This site on a nucleotidyltransferase from a Poribacteria bacterium posed a mixed chemical problem. Nonpolar helical side chains lay between a cluster of carboxylates and a loop with exposed backbone, so a binder had to bury a greasy surface without stranding the polar groups around it.

Target sequence: MKLADIQKTLAESKDEIRREYKAEIQGIFGSYARGDFHADSDLDLLADFGESASLFDLVGLEEFLEAQFGCKVDVVSRRALRKEVRDAVAKEMVRL

Starting binder, an 80-residue minibinder: SEVLRFARIVKKMIKEAEFSSEGRFNGDDISLDYTFNGHTYRLERVGESVRLYELIDGEWVLIMSAPLEELLAAKKELEQ

Here is the predicted structure of the unmutated complex.
């Protein structure tokens, strides 16, 4: 699956993701953003979660996106991103 | 399924505990705490069961429970 196809699907699902999972995807990072992914690579996504969002919203979003993309999805909350990795993620991230 | 959803939660909490200051181990991997978006959860193994709690108003409230054997099978299914 191409990066552009992932971007398109995420854009098309934006309202559903916000409504159903209280989330907004900010960008793609990791191997998919770098272009060095393989069949077993996780699709790494950075997201903002609304104040009322729970762990169930996070895990539900991953499940929803895995069904859409047919690959493992790892959603990381921007608020939970460790200071040590923030710059690296920001440099490589493909913003939506 | 409910057990597959629980297995996803377990996998996520364990991964975050290994790489996050927000995660905590209580000895022999019997208990693990994790905070997401201001919500604090505890994953605890009690005999052959695994339990998930949320800390609500100073009290641990049981959210999910499943036999360890069922969760391990579900984890394998998720990893394909």
């Amino acid at each position: 699956m191409k990066l552009a196809d992932i971007q398109k699907t995420l854009a098309e699902s934006k309202d559903e993701i916000r409504r159903e999972y209280k989330a907004e995807i900010q960008g793609i990072f990791g191997s998919y953003a770098r272009g060095d992914f393989h069949a077993d690579s996780d699709l790494d996504l950075l997201a903002d979660f609304g104040e009322s969002a729970s762990l169930f919203d996070l895990v539900g979003l991953e499940e929803f996106l895995e069904a859409q993309f047919g690959c493992k999805v790892d959603v990381v909350s921007r608020r939970a991103l460790r200071k040590e990795v923030r710059d690296a993620v920001a440099k490589e991230m493909v913003r939506l | 399924s409910e057990v597959l959803r629980f297995a996803r939660i377990v996998k996520k909490m364990i991964k975050e505990a290994e790489f996050s200051s927000e995660g905590r181990f209580n000895g022999d991997d019997i208990s693990l705490d994790y905070t997401f978006n201001g919500h604090t959860y505890r994953l605890e193994r009690v005999g052959e069961s695994v339990r998930l709690y949320e800390l609500i108003d100073g009290e641990w409230v049981l959210i999910m429970s499943a036999p360890l054997e069922e969760l391990l099978a579900a984890k394998k299914e998720l990893e394909q």

Every structure and binding effect described here was computed, and none was measured.

## R8T+Y41L

R8, on the binder's first helix, lay against target V59 and E63 and paired with E66, while Y41, in its sheet, touched target L55 and hydrogen-bonded to its backbone. Carrying R8T+Y41L, the binder formed a predicted interaction far weaker than the starting design's. T8 reached only V59, and L41 touched L55 without the hydrogen bond. Either polar loss could have been responsible.

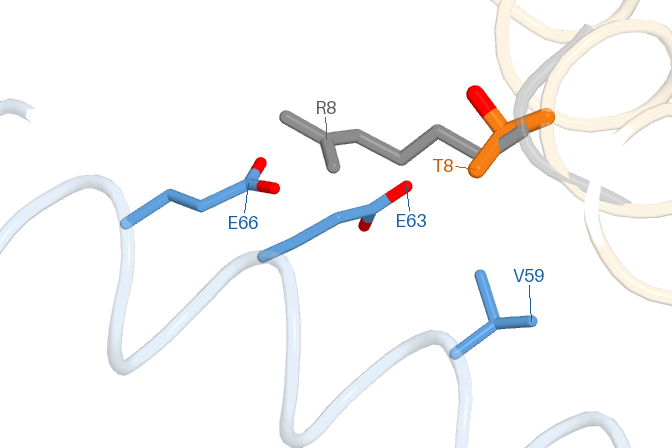
R8T near target V59, E63 and E66, with the old side chain gray, the new one orange and target residues blue. Only one of the repeated predictions is pictured each time, with dashes for its possible hydrogen bonds; the discussion ignores those that don't recur across predictions.

## M13Q

M13, on the same helix, rested against target L55. The M13Q variant was predicted to bind less strongly. Glutamine still reached L55, but its amide was probably a poor neighbor for leucine.

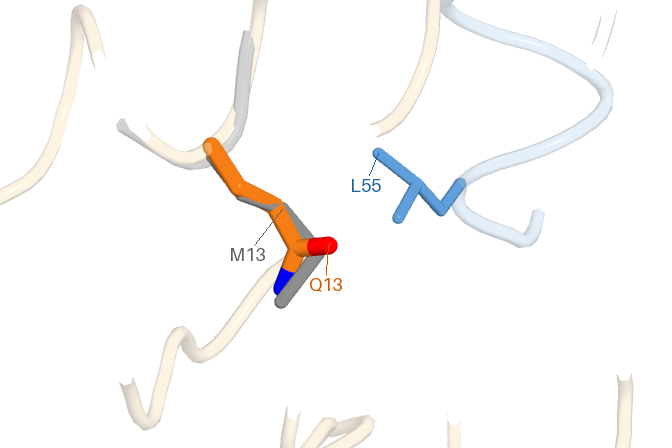
M13Q beside target L55.

## M13V+S21H

M13 contacted target L55, and the binder's loop residue S21 grazed target R82. Where M13V+S21H was made, modelled affinity was roughly preserved. V13 only brushed L55, and H21 found no lasting partner. A smaller nonpolar residue seemed tolerable at 13, although the pair was not carried forward.

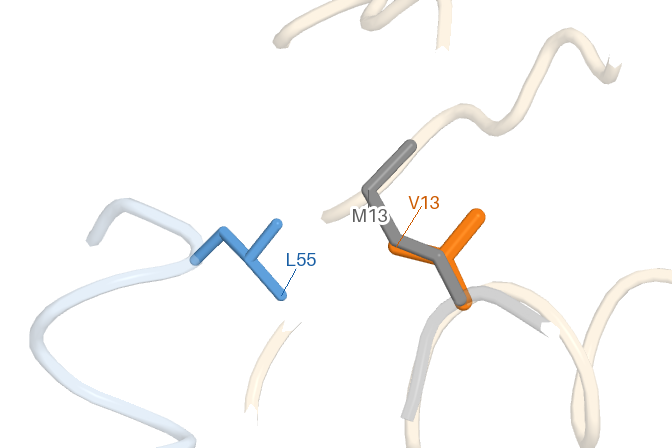
M13V beside target L55.

## N37R+H39Y

The binder's loop residue N37 hydrogen-bonded to target R79 and the backbone of G50, E51 and A53; H39, on the following strand, also bonded to that A53 backbone. With N37R+H39Y, the computed interaction was weaker than that of the best design so far. R37 bonded to the backbone of target F49 and G50 but brought its positive charge against R79. Y39 bonded to the target's S52 backbone and lay over A53 and S54. Repulsion and the loss of asparagine's network may have outweighed these gains.

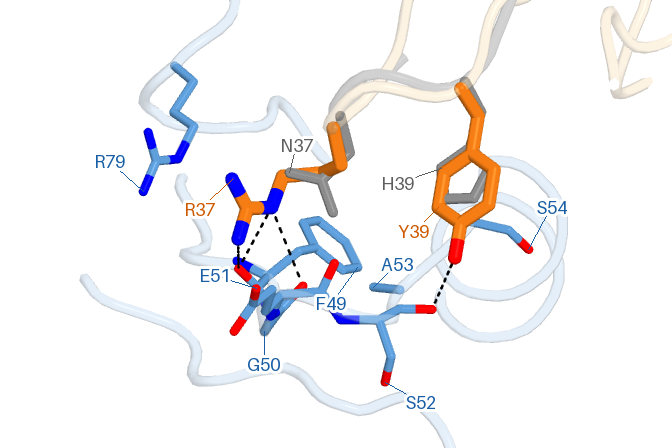
N37R+H39Y with target F49, the G50–S54 loop and R79.

## R8K+Y41W

R8 spanned target V59, E63 and E66, and Y41 held the side chain and backbone of target L55. The R8K+Y41W variant was expected to bind far less strongly. K8 paired with E63 but left V59 and E66. W41 touched target L55 and F56 without a hydrogen bond, and binder H39 lost its backbone bond too. Extra aromatic surface apparently could not compensate.

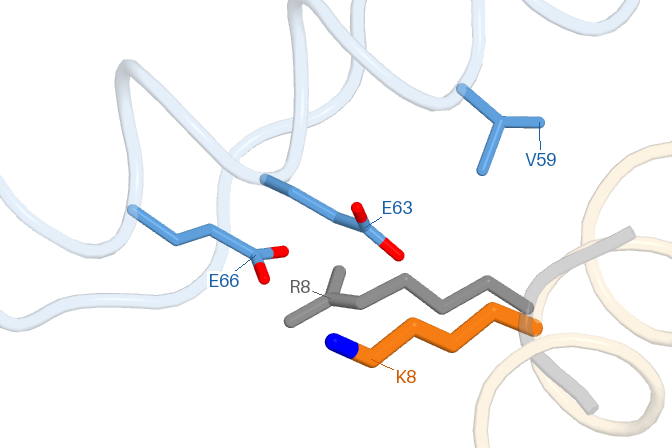
R8K near target V59, E63 and E66.

## K11G+H39R

K11, on the first helix, sat near the like charge of target K72, while H39 bonded to the target's A53 backbone. With K11G+H39R, predicted affinity climbed, and this became the best design so far. G11 made no steady contact, R39 bonded to the target's S52 backbone and lay against S54, and binder F36 gained contact with A53. Relief of repulsion and a better fit to the loop were both plausible causes.

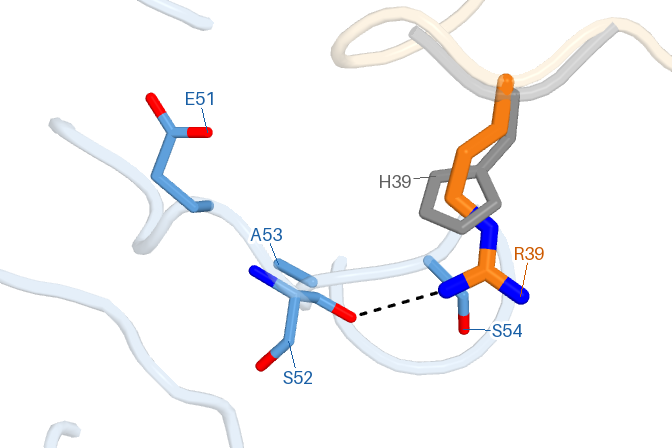
H39R beside target E51, S52, A53 and S54.

## M13S

In the new background, M13 still met target L55. Carrying M13S, the binder formed a weaker modelled interaction than the best design so far. Serine hardly reached L55, and binder I9 lost it as well. Since valine had been tolerated with similarly little contact, polarity probably mattered more than lost reach.

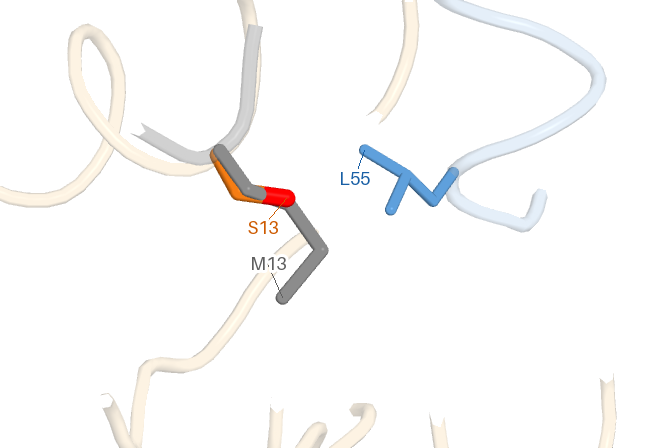
M13S beside target L55.

## R39H

R39 engaged the target's S52 backbone and S54; R39H restored histidine while keeping G11. This variant was predicted to bind less strongly. H39 touched S54 but bonded to the A53 backbone instead, and binder Y34 lost target L55. The reversion showed that arginine contributed to the earlier gain, perhaps through its longer reach, without settling what K11G added.

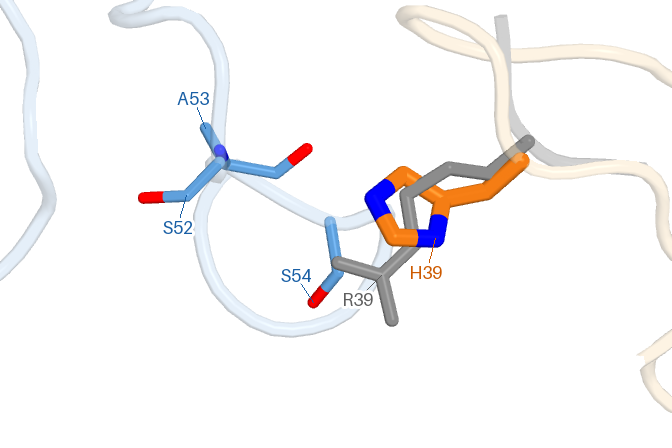
R39H beside target S52, A53 and S54.

## F36L+L78T

F36, in the binder's sheet, nestled among target F49, A53, S54, L55 and L58, whereas L78, on its second helix, skimmed target K72. Where F36L+L78T was made, computed affinity fell sharply. L36 retained only F49 and S54, T78 had no stable contact, and binder N37 lost its bonds to the target's E51 and A53 backbone. An underfilled pocket at 36 was the likelier cause, though it was not isolated.

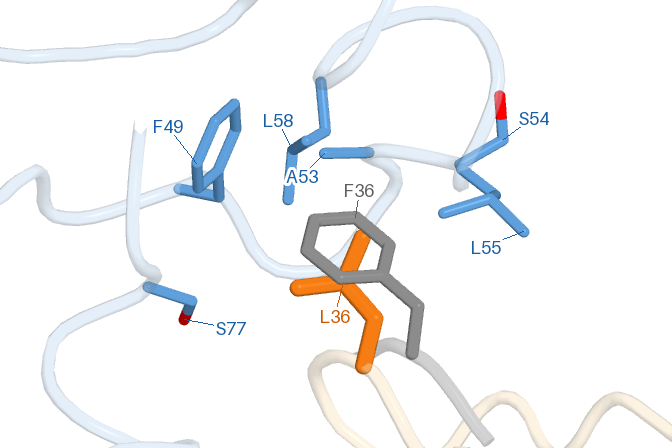
F36L among target F49, A53, S54, L55, L58 and S77.

## I9F

I9, on the first helix, bridged target L55, F56 and V59. With I9F, the predicted interaction was far weaker than that of the best design so far. F9 kept F56 and V59 but missed L55, while binder Y34 and M64 lost L55 and F56, respectively. The ring was probably too bulky for this shared space.

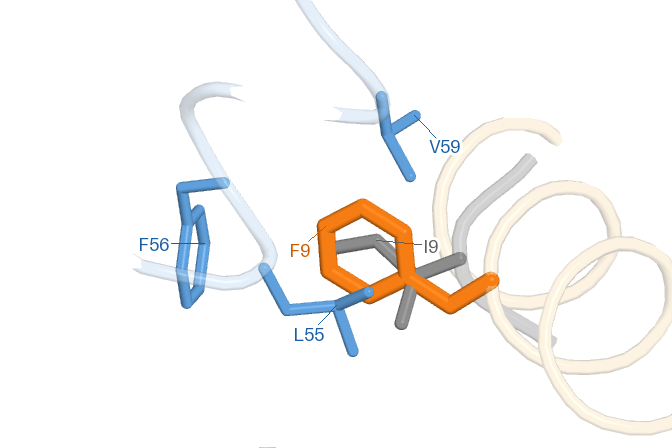
I9F against target L55, F56 and V59.

## M13W

M13 supplied a flexible nonpolar contact to target L55. The M13W variant was expected to bind much less strongly. Tryptophan made no lasting target contact, and binder Y34 also lost L55. Taken together, the substitutions at 13 suggested a need for nonpolar character within a size limit.

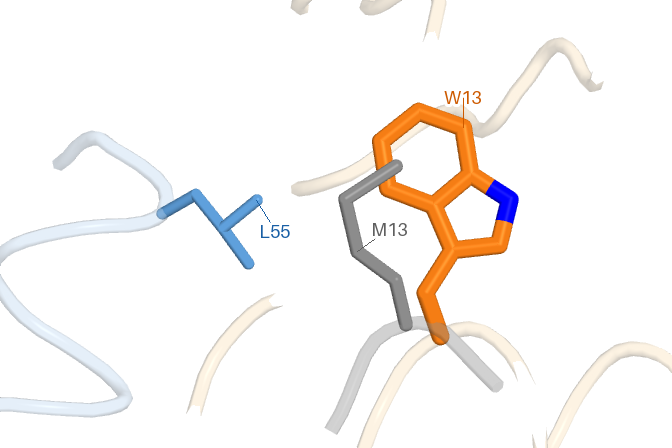
M13W near target L55.

## N37L+Y41I

N37 hydrogen-bonded to the backbone of the target loop, and Y41 to that of target L55. With N37L+Y41I, modelled affinity dropped steeply. L37 leaned on target F49 and R79, I41 scarcely met L55, and binder I9 and M13 lost L55 too. Neither new side chain could hydrogen-bond, which probably left target backbone groups unsatisfied.

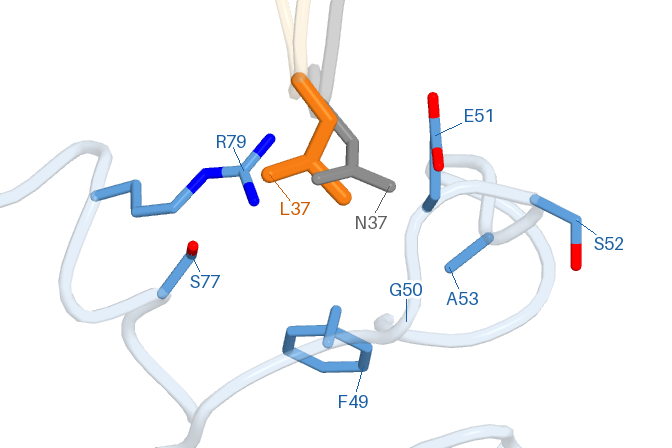
N37L near target F49, the G50–A53 loop, S77 and R79.

## R8K+R39A

R8 now touched target V59 and paired with both E63 and E66, while R39 held target S52 and S54. Carrying R8K+R39A, the binder formed a weaker computed interaction than the best design so far. K8 kept the salt bridges but lost V59, and A39 fell out of steady contact. The loss at 39 could have explained this alone, so lysine's cost remained uncertain.

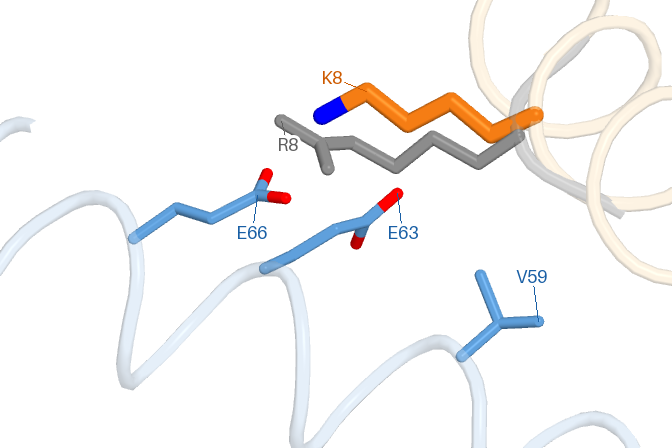
R8K with target V59, E63 and E66.

## F36V+N37I

F36 filled the pocket between target F49 and L55, and N37 bonded to the adjoining target loop. The F36V+N37I variant was predicted to bind far less strongly. V36 touched only L55, while I37 met target F49, A53 and L58 without hydrogen bonds. Isoleucine took over some of the ring's contacts, but apparently could not replace both aromatic packing and backbone bonding.

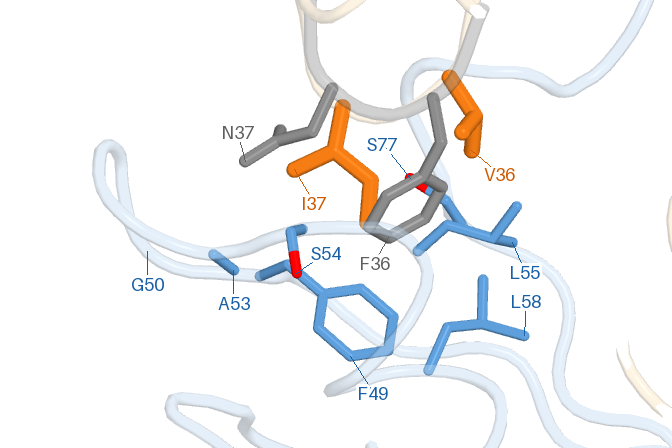
F36V+N37I among target F49, G50, A53, S54, L55, L58 and S77.

## Y34L

Y34, on the same strand as F36, lay against target L55. Where Y34L was made, predicted affinity was essentially preserved. Leucine maintained the contact, suggesting that nonpolar surface sufficed here. The best design so far kept tyrosine.

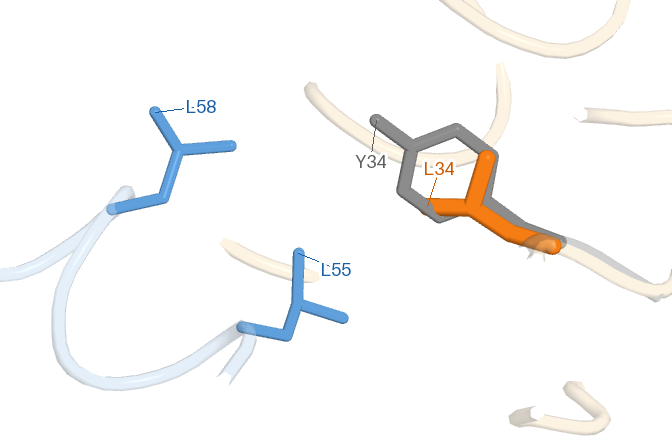
Y34L near target L55 and L58.

## K75L+E79D

On the binder's second helix, K75 had no steady target partner and E79 only grazed target K72. With K75L+E79D, the modelled interaction about matched that of the best design so far. L75 remained unengaged and D79 still grazed K72, so both positions seemed peripheral. Neither substitution was retained.

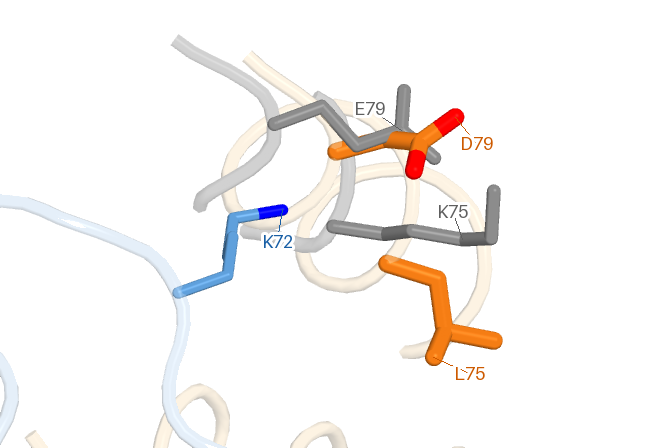
K75L+E79D with target K72.

## R5F

R5, near the start of the first helix, touched target V59 and formed a salt bridge with E63. The R5F variant was predicted to bind more strongly, and the substitution was kept. F5 gave up the salt bridge but covered target F56, V59 and G60. Glycine's lack of a side chain probably left room for the ring, while binder R8 continued to pair with E63.

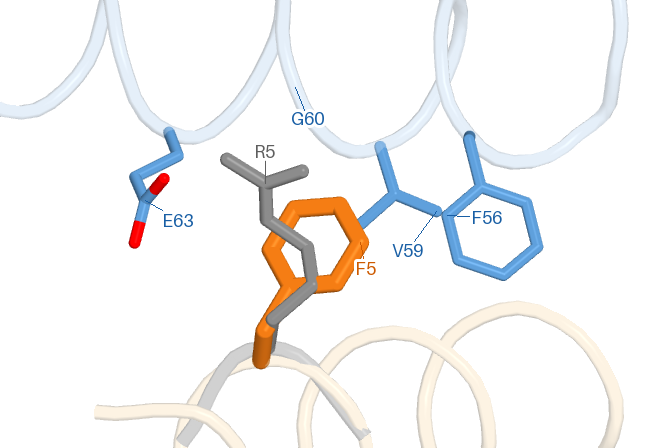
R5F with target F56, V59, G60 and E63.

## The final design

The best design overall carried R5F+K11G+H39R and was predicted to bind far more strongly than the start, with a confidently modelled interface.

Final sequence: SEVLFFARIVGKMIKEAEFSSEGRFNGDDISLDYTFNGRTYRLERVGESVRLYELIDGEWVLIMSAPLEELLAAKKELEQ

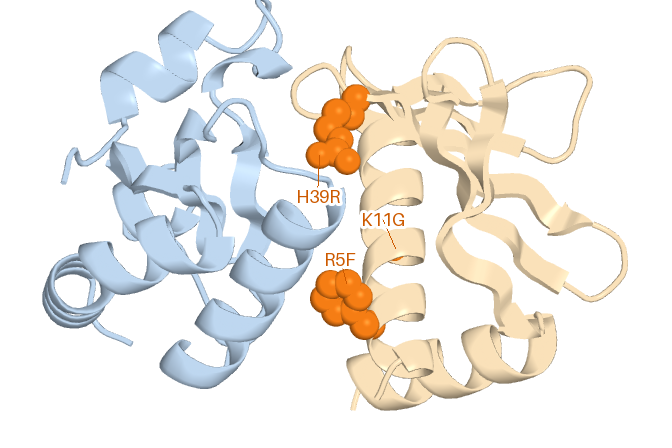
The final complex, with the target pale blue, the binder pale orange and side chains that differ from the start as orange spheres.

The predictions favored close nonpolar packing over target L55, F56 and V59: phenylalanine at binder position 5, isoleucine at 9, and methionine or possibly valine at 13, with tyrosine or leucine at 34. They favored arginine at 39 for the target loop. F36, N37 and Y41 also appeared to carry the interface, the first by filling a pocket and the others through backbone hydrogen bonds, although each was only changed alongside another residue.

Around this core, binder R8 paired with target E63 and E66, K12 with E62 and D74, and K15 with D42 and D74; the two lysines were never varied. The predictions argued against large rings at 9 or 13 and polar residues at 13 and, less directly, against shrinking 36, removing the hydrogen-bonding groups at 37 and 41, or placing positive charge beside target K72 or R79.